The target is an ACT domain-containing protein from a freshwater metagenome.

Target sequence: MRSIGEAKTSYYLNLKVSDESGVLAAISNEFAKHDVSIQAVRQDGEGDAASLIIRTHEAPESRLRATVEALESMTAVREVLGVMRVEGAGA

Starting binder, a 94-residue minibinder: SRLLNFPITRKKMEKFFERMGVEYEVRPVEDMPGGLFADDGYYFIFKVDGKTYYQRFPSDDEPSKDEQILIVALLAEAFGLSVDEIIDKLEEIQ

Every structure and every binding effect described here is computed, not measured.

Would the binder bind better or worse after Gly35Asn/Leu36Met/Thr52Val/Gln55Trp? Worse, the model predicts, than the template, the best design so far, which here is the starting binder. Its Leu36, on helix 2, rests against the target's Glu61 and Arg65; Met36 touches Ile4 instead as the pose shifts. Asn35 loses a slight touch on Arg65. On strand 3, Thr52 pairs backbone to backbone with Glu87, and Val52 loses that pairing, while Trp55 still covers Met84 as Gln55 did. The binder's Phe37 also leaves Val68 and Val83. Lost pairing and lost hydrophobic contact may both contribute. The template stays.

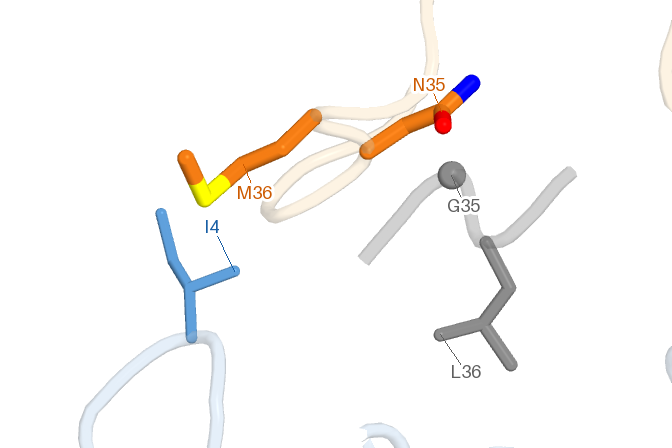
Close-up of Leu36Met and Gly35Asn, old side chains gray and new ones orange, with the target's Ile4 in blue and the old binder laid onto the new pose. In every panel, a dashed line is a polar contact in that particular model; the text follows the consensus of the predictions, so the two can differ.

How would binding to the target shift if the binder took on Leu36Ile/Phe37Tyr/Leu74Ala/Glu77Trp? It would probably weaken, with a large predicted drop. In the template, Phe37 packs against the target's Val68 and Val83, and Leu74, on helix 3, against Tyr12 and Met84. Glu77 hydrogen-bonds to Tyr12 and forms a salt bridge with Arg55. The variant's modelled pose is too uncertain to read new contacts from. One plausible factor is that Trp77 has no charge to offer Arg55. The template is unchanged.

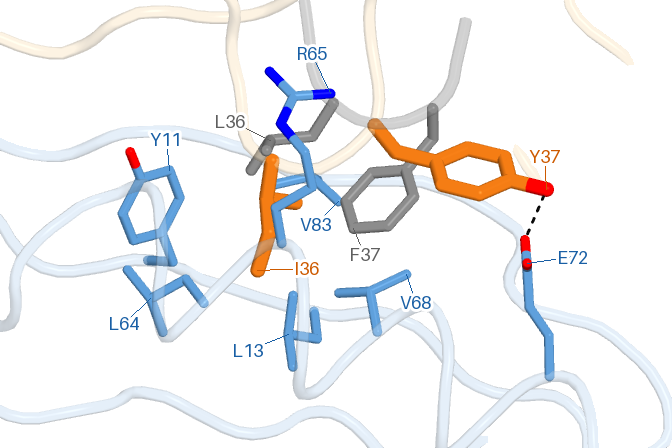
Close-up of Phe37Tyr and Leu36Ile, with target residues including Arg65, Val68 and Val83.

Say whether Leu36Val/Arg56Gln/Ala73Val/Leu74Lys hurts or helps the binder's binding to the target. It hurts, and badly, in the prediction. Before the changes, Leu36 lies on Glu61 and Arg65, Leu74 packs on Tyr12 and Met84, Arg56 grazes Met84, and Ala73 lightly touches Tyr12 and Ile53. Afterward the model settles on no reliable pose, so the new contacts stay unknown. Lys74 would bring a charge to a spot where a hydrophobic side chain had packed, which may be part of the trouble. The template remains the starting binder.

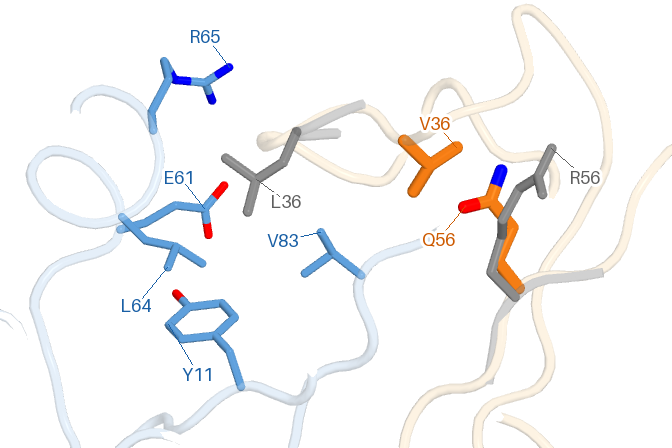
Close-up of Leu36Val and Arg56Gln, with target residues including Glu61, Arg65 and Val83, the variant laid onto the earlier design's pose.

Is Leu36Glu/Gln55Leu/Glu77Asp tolerated without loss of affinity? Yes, and predicted affinity even improves. Glu36 still packs on the target's Arg65 and now forms a salt bridge with it, giving up Glu61. Asp77 keeps everything Glu77 had: the hydrogen bond and packing with Tyr12, and the salt bridge with Arg55. Leu55 touches Met84 more lightly than Gln55 did, and Leu74 loses Tyr12. The new pairing of opposite charges at position 36 probably helps, though the changes are not tested separately. All three are carried forward into the new template.

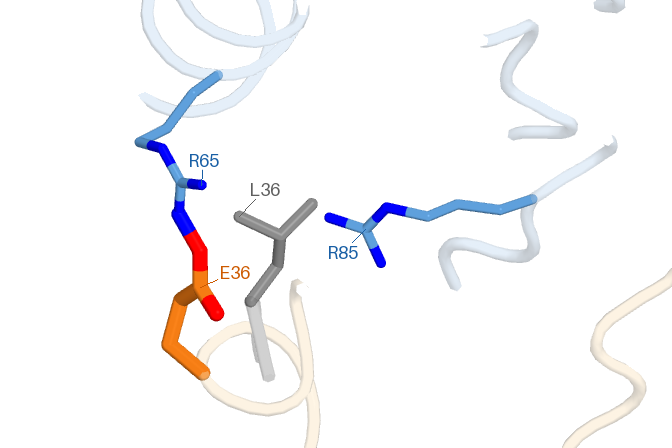
Close-up of Leu36Glu, with the target's Arg65 and Arg85, the old binder laid onto the new pose.

Is the Thr52Asp/Leu55Met/Ile71Phe variant worth synthesizing if my goal is tighter binding? No, it probably binds far worse, by the model's estimate. Thr52 sits on strand 3, paired through its backbone with the target's Glu87. Leu55 and Ile71 each make only slight contact with Met84. No dependable pose emerges for the variant, so its contacts cannot be compared. Asp52 would place a negative charge near the negative Glu87, and repulsion there is a reasonable suspicion. The template is kept.

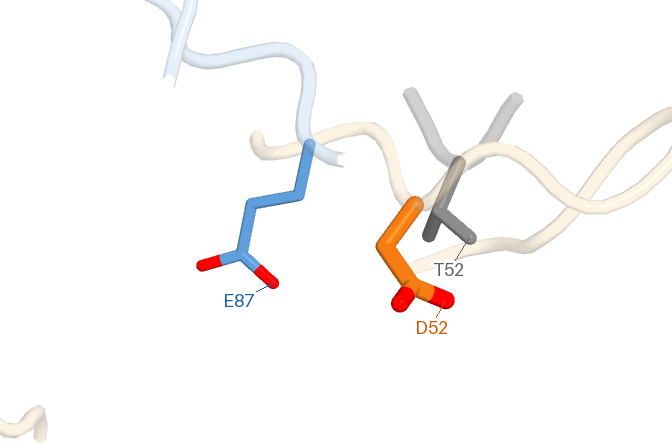
Close-up of Thr52Asp, with the target's Glu87.

Would the binder bind better or worse after Tyr54Arg/Arg56Asn/Leu74Met/Asp77Glu? Much worse, apparently, in the prediction. Tyr54, on strand 3, does several jobs: its backbone pairs with the target's Arg85, and its side chain packs on Arg85 and Glu87 and hydrogen-bonds to Glu87. Arg56 brushes Met84, Leu74 packs on it, and Asp77 engages Tyr12 and Arg55. The variant's pose is unreliable. Arg54 would set a positive charge beside Arg85, which may contribute; Glu77 merely restores the starting residue. The template stands.

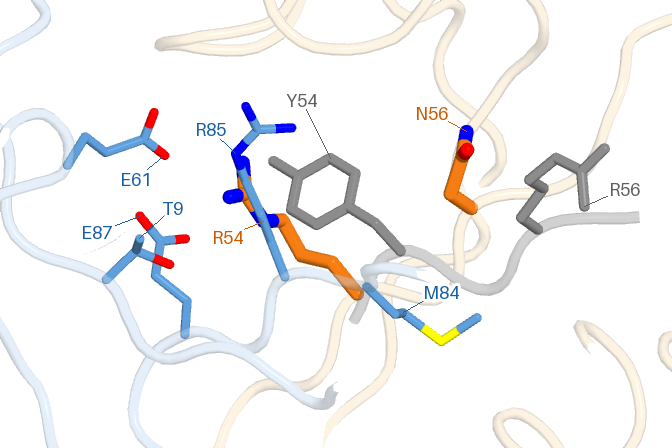
Close-up of Tyr54Arg and Arg56Asn, with target residues including Met84, Arg85 and Glu87.

How would binding to the target shift if the binder took on Phe37Leu/Arg56Ala/Asp66Ala/Asp77Ala? It would likely weaken a great deal, according to the model. In the template, Phe37 packs on Tyr11, Arg65, Val68 and Val83. Asp66, at helix 3, forms a salt bridge with Lys16, a backbone hydrogen bond to Asn14 and a contact with Leu81. Asp77 pairs with Arg55 and Tyr12, and Arg56 only skims Met84. The new pose cannot be trusted, but alanine at 66 and 77 removes two charges that pair with the target, a likely cost. Nothing is carried forward.

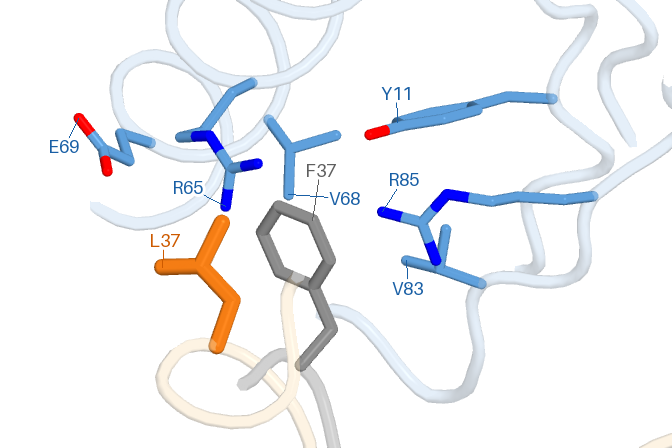
Close-up of Phe37Leu, with target residues including Tyr11, Arg65, Val68 and Val83, the variant laid onto the earlier design's pose.

Say whether Met32Tyr/Lys51Glu/Ala73Val/Val83Asp hurts or helps the binder's binding to the target. It helps, in the prediction. Lys51, on strand 3, packs on Val86 but lies near the like-charged Arg55; Glu51 ends that clash and packs on Val86 and Gly88. Asp83, on helix 4, forms a salt bridge with Arg42, which Val83 only grazed. Val73 packs on Tyr12, and Tyr32 lightly meets Arg85. Elsewhere, Tyr43 gains a side-chain hydrogen bond to the backbone of the target's Val83. Better-matched charges probably contribute, though no single change is isolated. All four join the template.

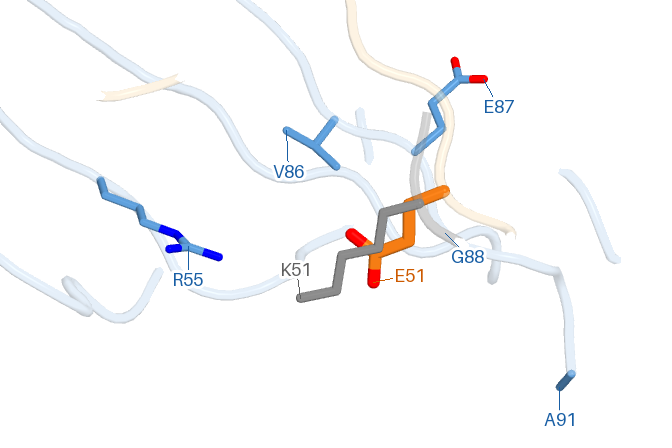
Close-up of Lys51Glu, with target residues including Arg55, Val86 and Gly88.

Is Pro33Gln/Phe37Leu/Asp83Ser tolerated without loss of affinity? No, some affinity is lost in the prediction. Pro33, on helix 2, packs on Glu61 and makes a backbone hydrogen bond to Arg85; Gln33 keeps neither and just touches Arg65. Phe37 covers Arg65, Val68, Glu69, Glu72 and Val83, whereas Leu37 reaches only Val83. Ser83 gives up the salt bridge with Arg42. The smaller side chain at 37 and the missing charge at 83 are both plausible causes. The template is retained.

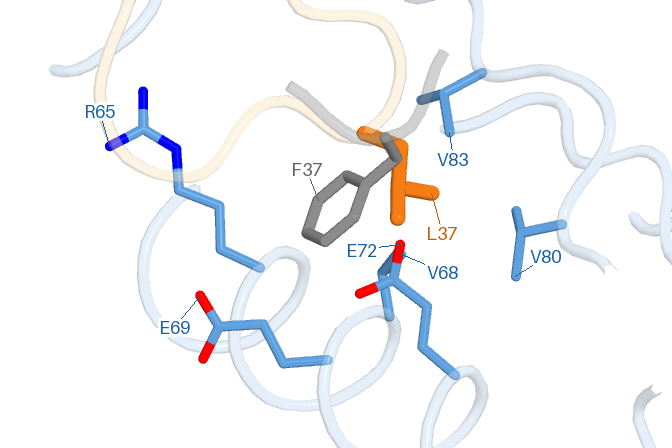
Close-up of Phe37Leu, with target residues including Arg65, Val68, Glu69, Glu72 and Val83.

Is the Tyr54Asp/Leu55Asn/Arg56Tyr/Leu70Gln variant worth synthesizing if my goal is tighter binding? No, it probably binds far worse, the computation suggests. Leu70, on helix 3, packs on the target's Tyr12, Leu13, Gly82 and Met84. On strand 3, Leu55 now packs on Met84 and Arg56 on Gly82 and Met84, beside Tyr54 with its hold on Arg85 and Glu87. The variant yields no trustworthy pose. Polar Gln70 and Asn55 probably suit these largely hydrophobic surroundings poorly. The template does not change.

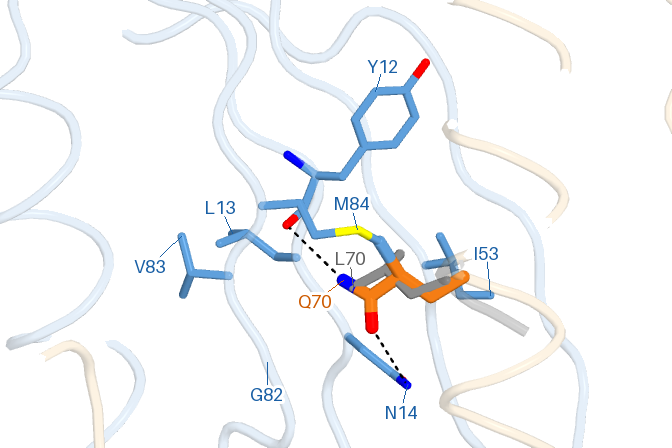
Close-up of Leu70Gln, with target residues including Tyr12, Leu13, Gly82 and Met84.

Would the binder bind better or worse after Tyr32Asp/Pro33Val/Thr52Lys/Tyr54Asp? Far worse, as modelled. Two changes do add salt bridges: Asp32 with the target's Arg65, and Lys52 with Glu87, where the backbone pairing also survives. Asp54 keeps its backbone pairing and forms a salt bridge with Arg85, but it loses Tyr54's packing and its hydrogen bond to Glu87. Val33 drops Pro33's contacts altogether, and Tyr43 loses its hydrogen bond to Val83. Repulsion between Asp54 and Glu87 may help explain why the added pairs are not enough. The template stays put.

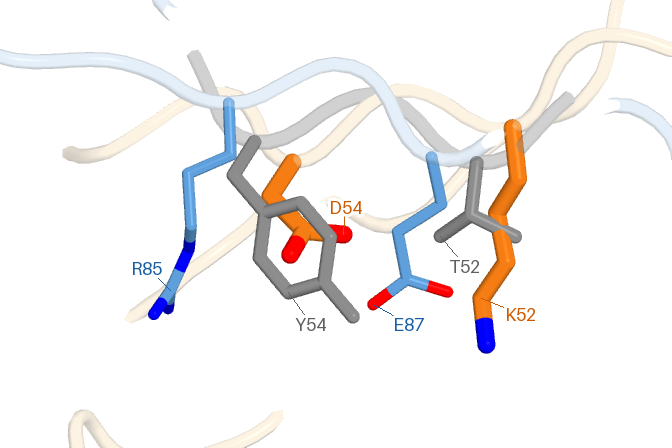
Close-up of Tyr54Asp and Thr52Lys, with the target's Arg85 and Glu87.

How would binding to the target shift if the binder took on Gly34Asp/Tyr54Ile/Leu70Trp? It would likely weaken sharply, by prediction. Ile54 still packs on Glu87 but loses the backbone pairing with Arg85 and the hydrogen bond to Glu87, which its side chain cannot make. Trp70 packs on Tyr12, Leu13, Asn14, Ile53 and Met84, so it gains neighbors while losing Gly82. Asp34 only skims Glu61 and Arg85. The pose shifts, and Pro33 loses both of its contacts. The loss of Tyr54's polar group is a likely factor. The template holds.

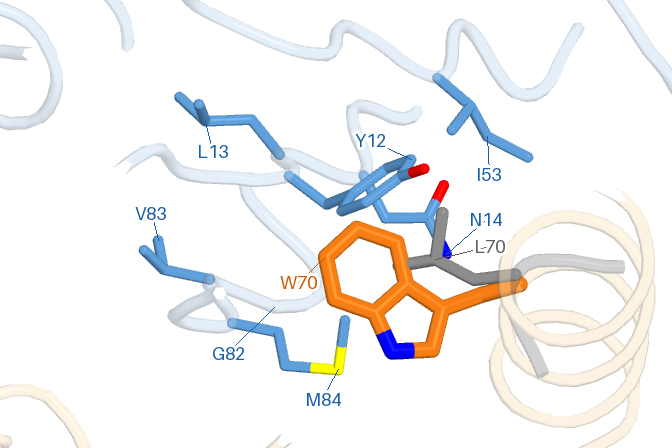
Close-up of Leu70Trp, with target residues including Tyr12, Leu13, Ile53 and Met84.

Say whether Glu36Arg/Tyr53Gly/Ile71Thr hurts or helps the binder's binding to the target. Neither; predicted binding is about the same. Glu36 has a salt bridge with Arg65, though it also sits near the like-charged Glu69; Arg36 makes no steady contact. Gly53 loses Tyr53's packing on Val86, and Thr71 loses a faint touch on Met84. The pose shifts, bringing Phe37 onto Tyr11 and Leu13 and giving Gly35 a backbone hydrogen bond to Glu61. These gains may offset the losses, but the contacts do not settle it. The template is not replaced.

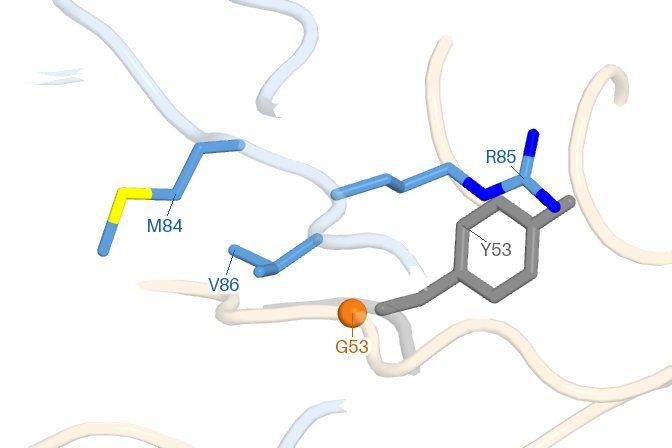
Close-up of Tyr53Gly, with the target's Met84, Arg85 and Val86.

Is Pro33Gln/Glu36Trp/Phe37Gln/Leu74Ile tolerated without loss of affinity? Yes, tolerated, with predicted affinity roughly unchanged. In a shifted pose, Gln37 makes no steady contact, but Trp36 packs on Tyr11, Arg65, Val68, Glu69, Glu72 and Val83, much of the surface Phe37 had covered. Gln33 packs on Met1 and pairs through its backbone with Arg2 and Ile4. Ile74 keeps Leu74's contacts with Tyr12 and Met84, while Asp66 loses its salt bridge with Lys16. One large aromatic side chain probably stands in for another. The template still stands.

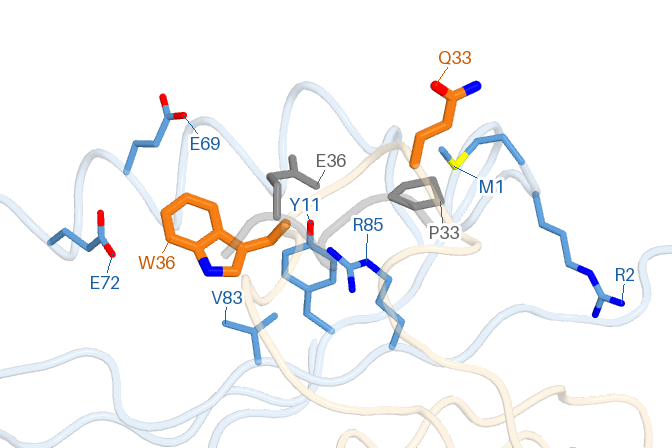
Close-up of Glu36Trp and Pro33Gln, with target residues including Met1, Arg2, Tyr11 and Val83, the old binder laid onto the new pose.

Is the Phe37Tyr/Arg56Ala/Asp66Thr/Ile71Trp variant worth synthesizing if my goal is tighter binding? No, it probably binds worse, on the model's evidence. Tyr37 holds on to Val68 and Val83 but loses Arg65, Glu69 and Glu72. Thr66 packs on Leu81 yet gives up the backbone hydrogen bond to Asn14 and the salt bridge with Lys16. Ala56 merely grazes Met84, although Trp71 now packs there. Thr66 has no charge to pair with Lys16, a probable part of the cost. The template carries on.

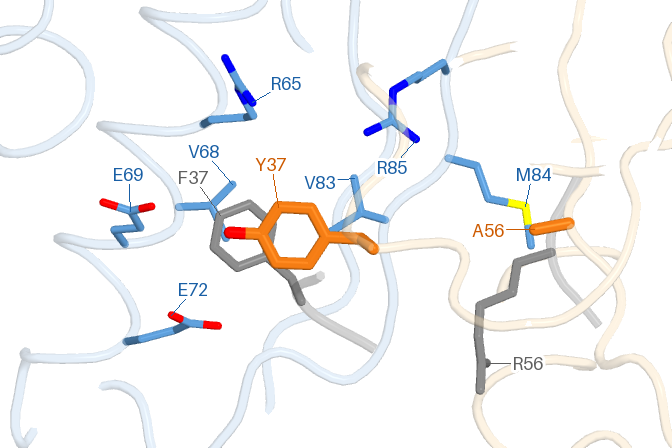
Close-up of Phe37Tyr and Arg56Ala, with target residues including Arg65, Val68, Val83 and Met84.

Would the binder bind better or worse after Thr52Asn/Arg56Val/Leu70Phe? Worse, in the prediction. Asn52 keeps the backbone pairing with Glu87, and Phe70 keeps all of Leu70's contacts while adding Asn14 and Ile53. Val56, however, makes only slight contact with Val83 and Met84, where Arg56 packed on Gly82 and Met84. Farther off, Pro33 loses Glu61 and Phe37 loses Arg65. These losses may matter, but the contacts give no clear explanation. The template is left alone.

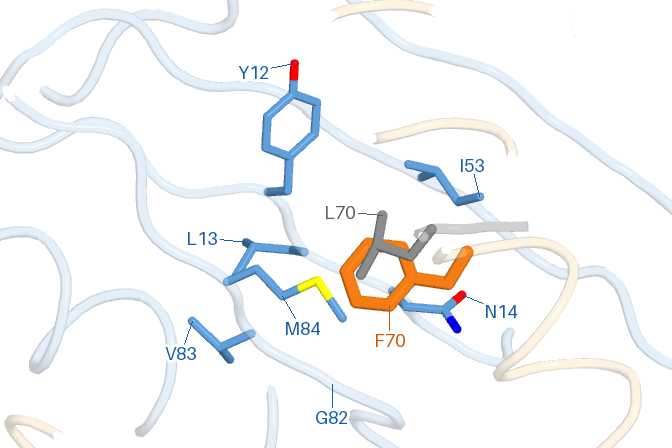
Close-up of Leu70Phe, with target residues including Tyr12, Leu13, Ile53 and Met84.

How would binding to the target shift if the binder took on Leu3His/Tyr43Ile/Asp66Ala? It would probably weaken, the model indicates. Tyr43, on strand 2, uses its side chain to hydrogen-bond to the backbone of the target's Val83; Ile43 makes no steady contact. Ala66 keeps the backbone hydrogen bond to Asn14 and packs on Leu81, but loses the salt bridge with Lys16. Position 3 has no steady contact either way. The likeliest reasons are that neither new side chain, at 43 or at 66, can replace the polar interaction it removes. The template persists.

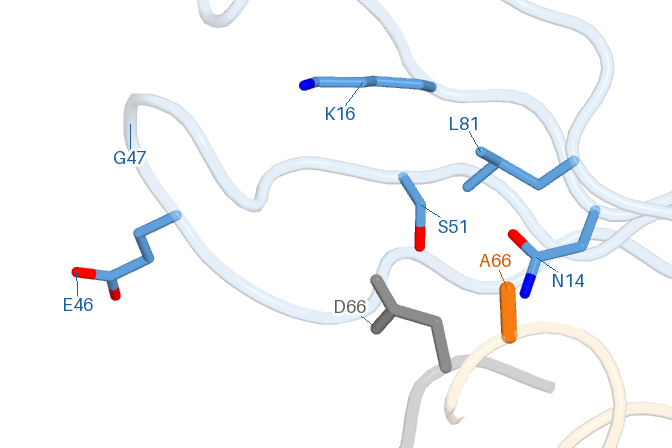
Close-up of Asp66Ala, with target residues including Asn14, Lys16 and Leu81.

Say whether Phe6Ser/Gly34Ser/Asp39Lys/Ile69Arg hurts or helps the binder's binding to the target. It helps, by prediction. Ile69, on helix 3, packs on Asp44 and Ile53; Arg69 keeps Asp44, adds a salt bridge with it, and leaves Ile53 to Val73. Ser34 packs on Tyr11 and Val83, which Gly34 only brushed. Positions 6 and 39 have no steady contact before or after. The opposite charges of Arg69 and Asp44 probably contribute, though the share of each change is unknown. All four are carried forward.

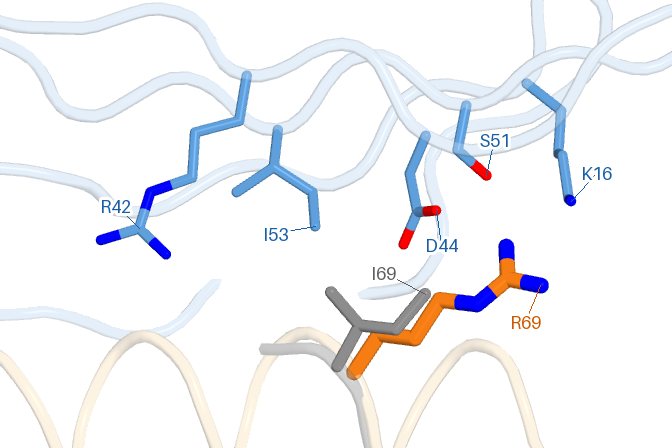
Close-up of Ile69Arg, with target residues including Asp44 and Ile53.

That last variant is the overall best, predicted to bind far better than the starting binder.

Final binder: SRLLNSPITRKKMEKFFERMGVEYEVRPVEDYPSGEFAKDGYYFIFKVDGETYYLRFPSDDEPSKDEQRLIVVLLADAFGLSDDEIIDKLEEIQ

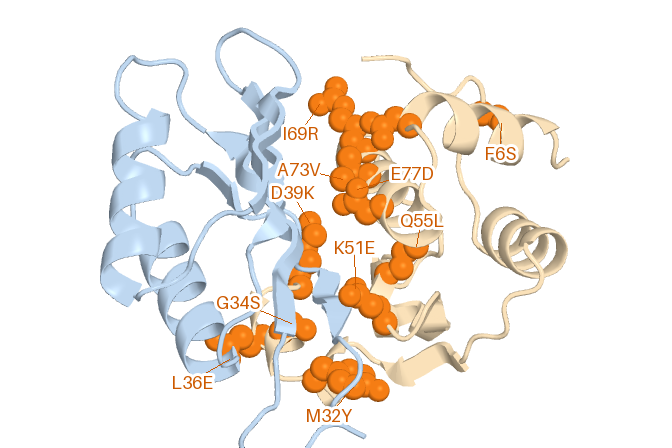
The whole final complex, target pale blue and binder pale orange, with the side chains that differ from the start shown as orange spheres.

What does this target want from a binder? The predictions favor a strand that pairs with its edge, hydrophobic side chains behind that strand, and charges matched to its own. On the strand, Thr52 and Tyr54 pair with Glu87 and Arg85. Every variant that changes either one is predicted to be worse, though always alongside other changes; at 54, keep an aromatic ring with a polar group.

Leu70 and Leu74 cover Tyr12 and Met84. Position 74 seems to accept isoleucine, while variants with alanine, lysine or methionine there fare far worse. At 70, even larger aromatic side chains bring no predicted gain. Near Val68 and Val83, the predictions favor a large aromatic, usually Phe37, although Trp36 appears able to take over.

For charge, the best design sets Asp66 against Lys16, Asp77 against Arg42 and Arg55, Asp83 against Arg42, and Arg69 against Asp44. Glu36 faces Arg65, but the unchanged result with Arg36 suggests that this pair is not essential. Tyr43 adds a useful polar contact with the backbone of Val83.

What is best avoided is a negative side chain beside Glu87, a positive one beside Arg55 or Arg85, and polar or shortened side chains facing Tyr12 and Met84. A new salt bridge is no guarantee of gain if it costs Tyr54. Because the changes were made in groups, these remain leanings, not proven rules.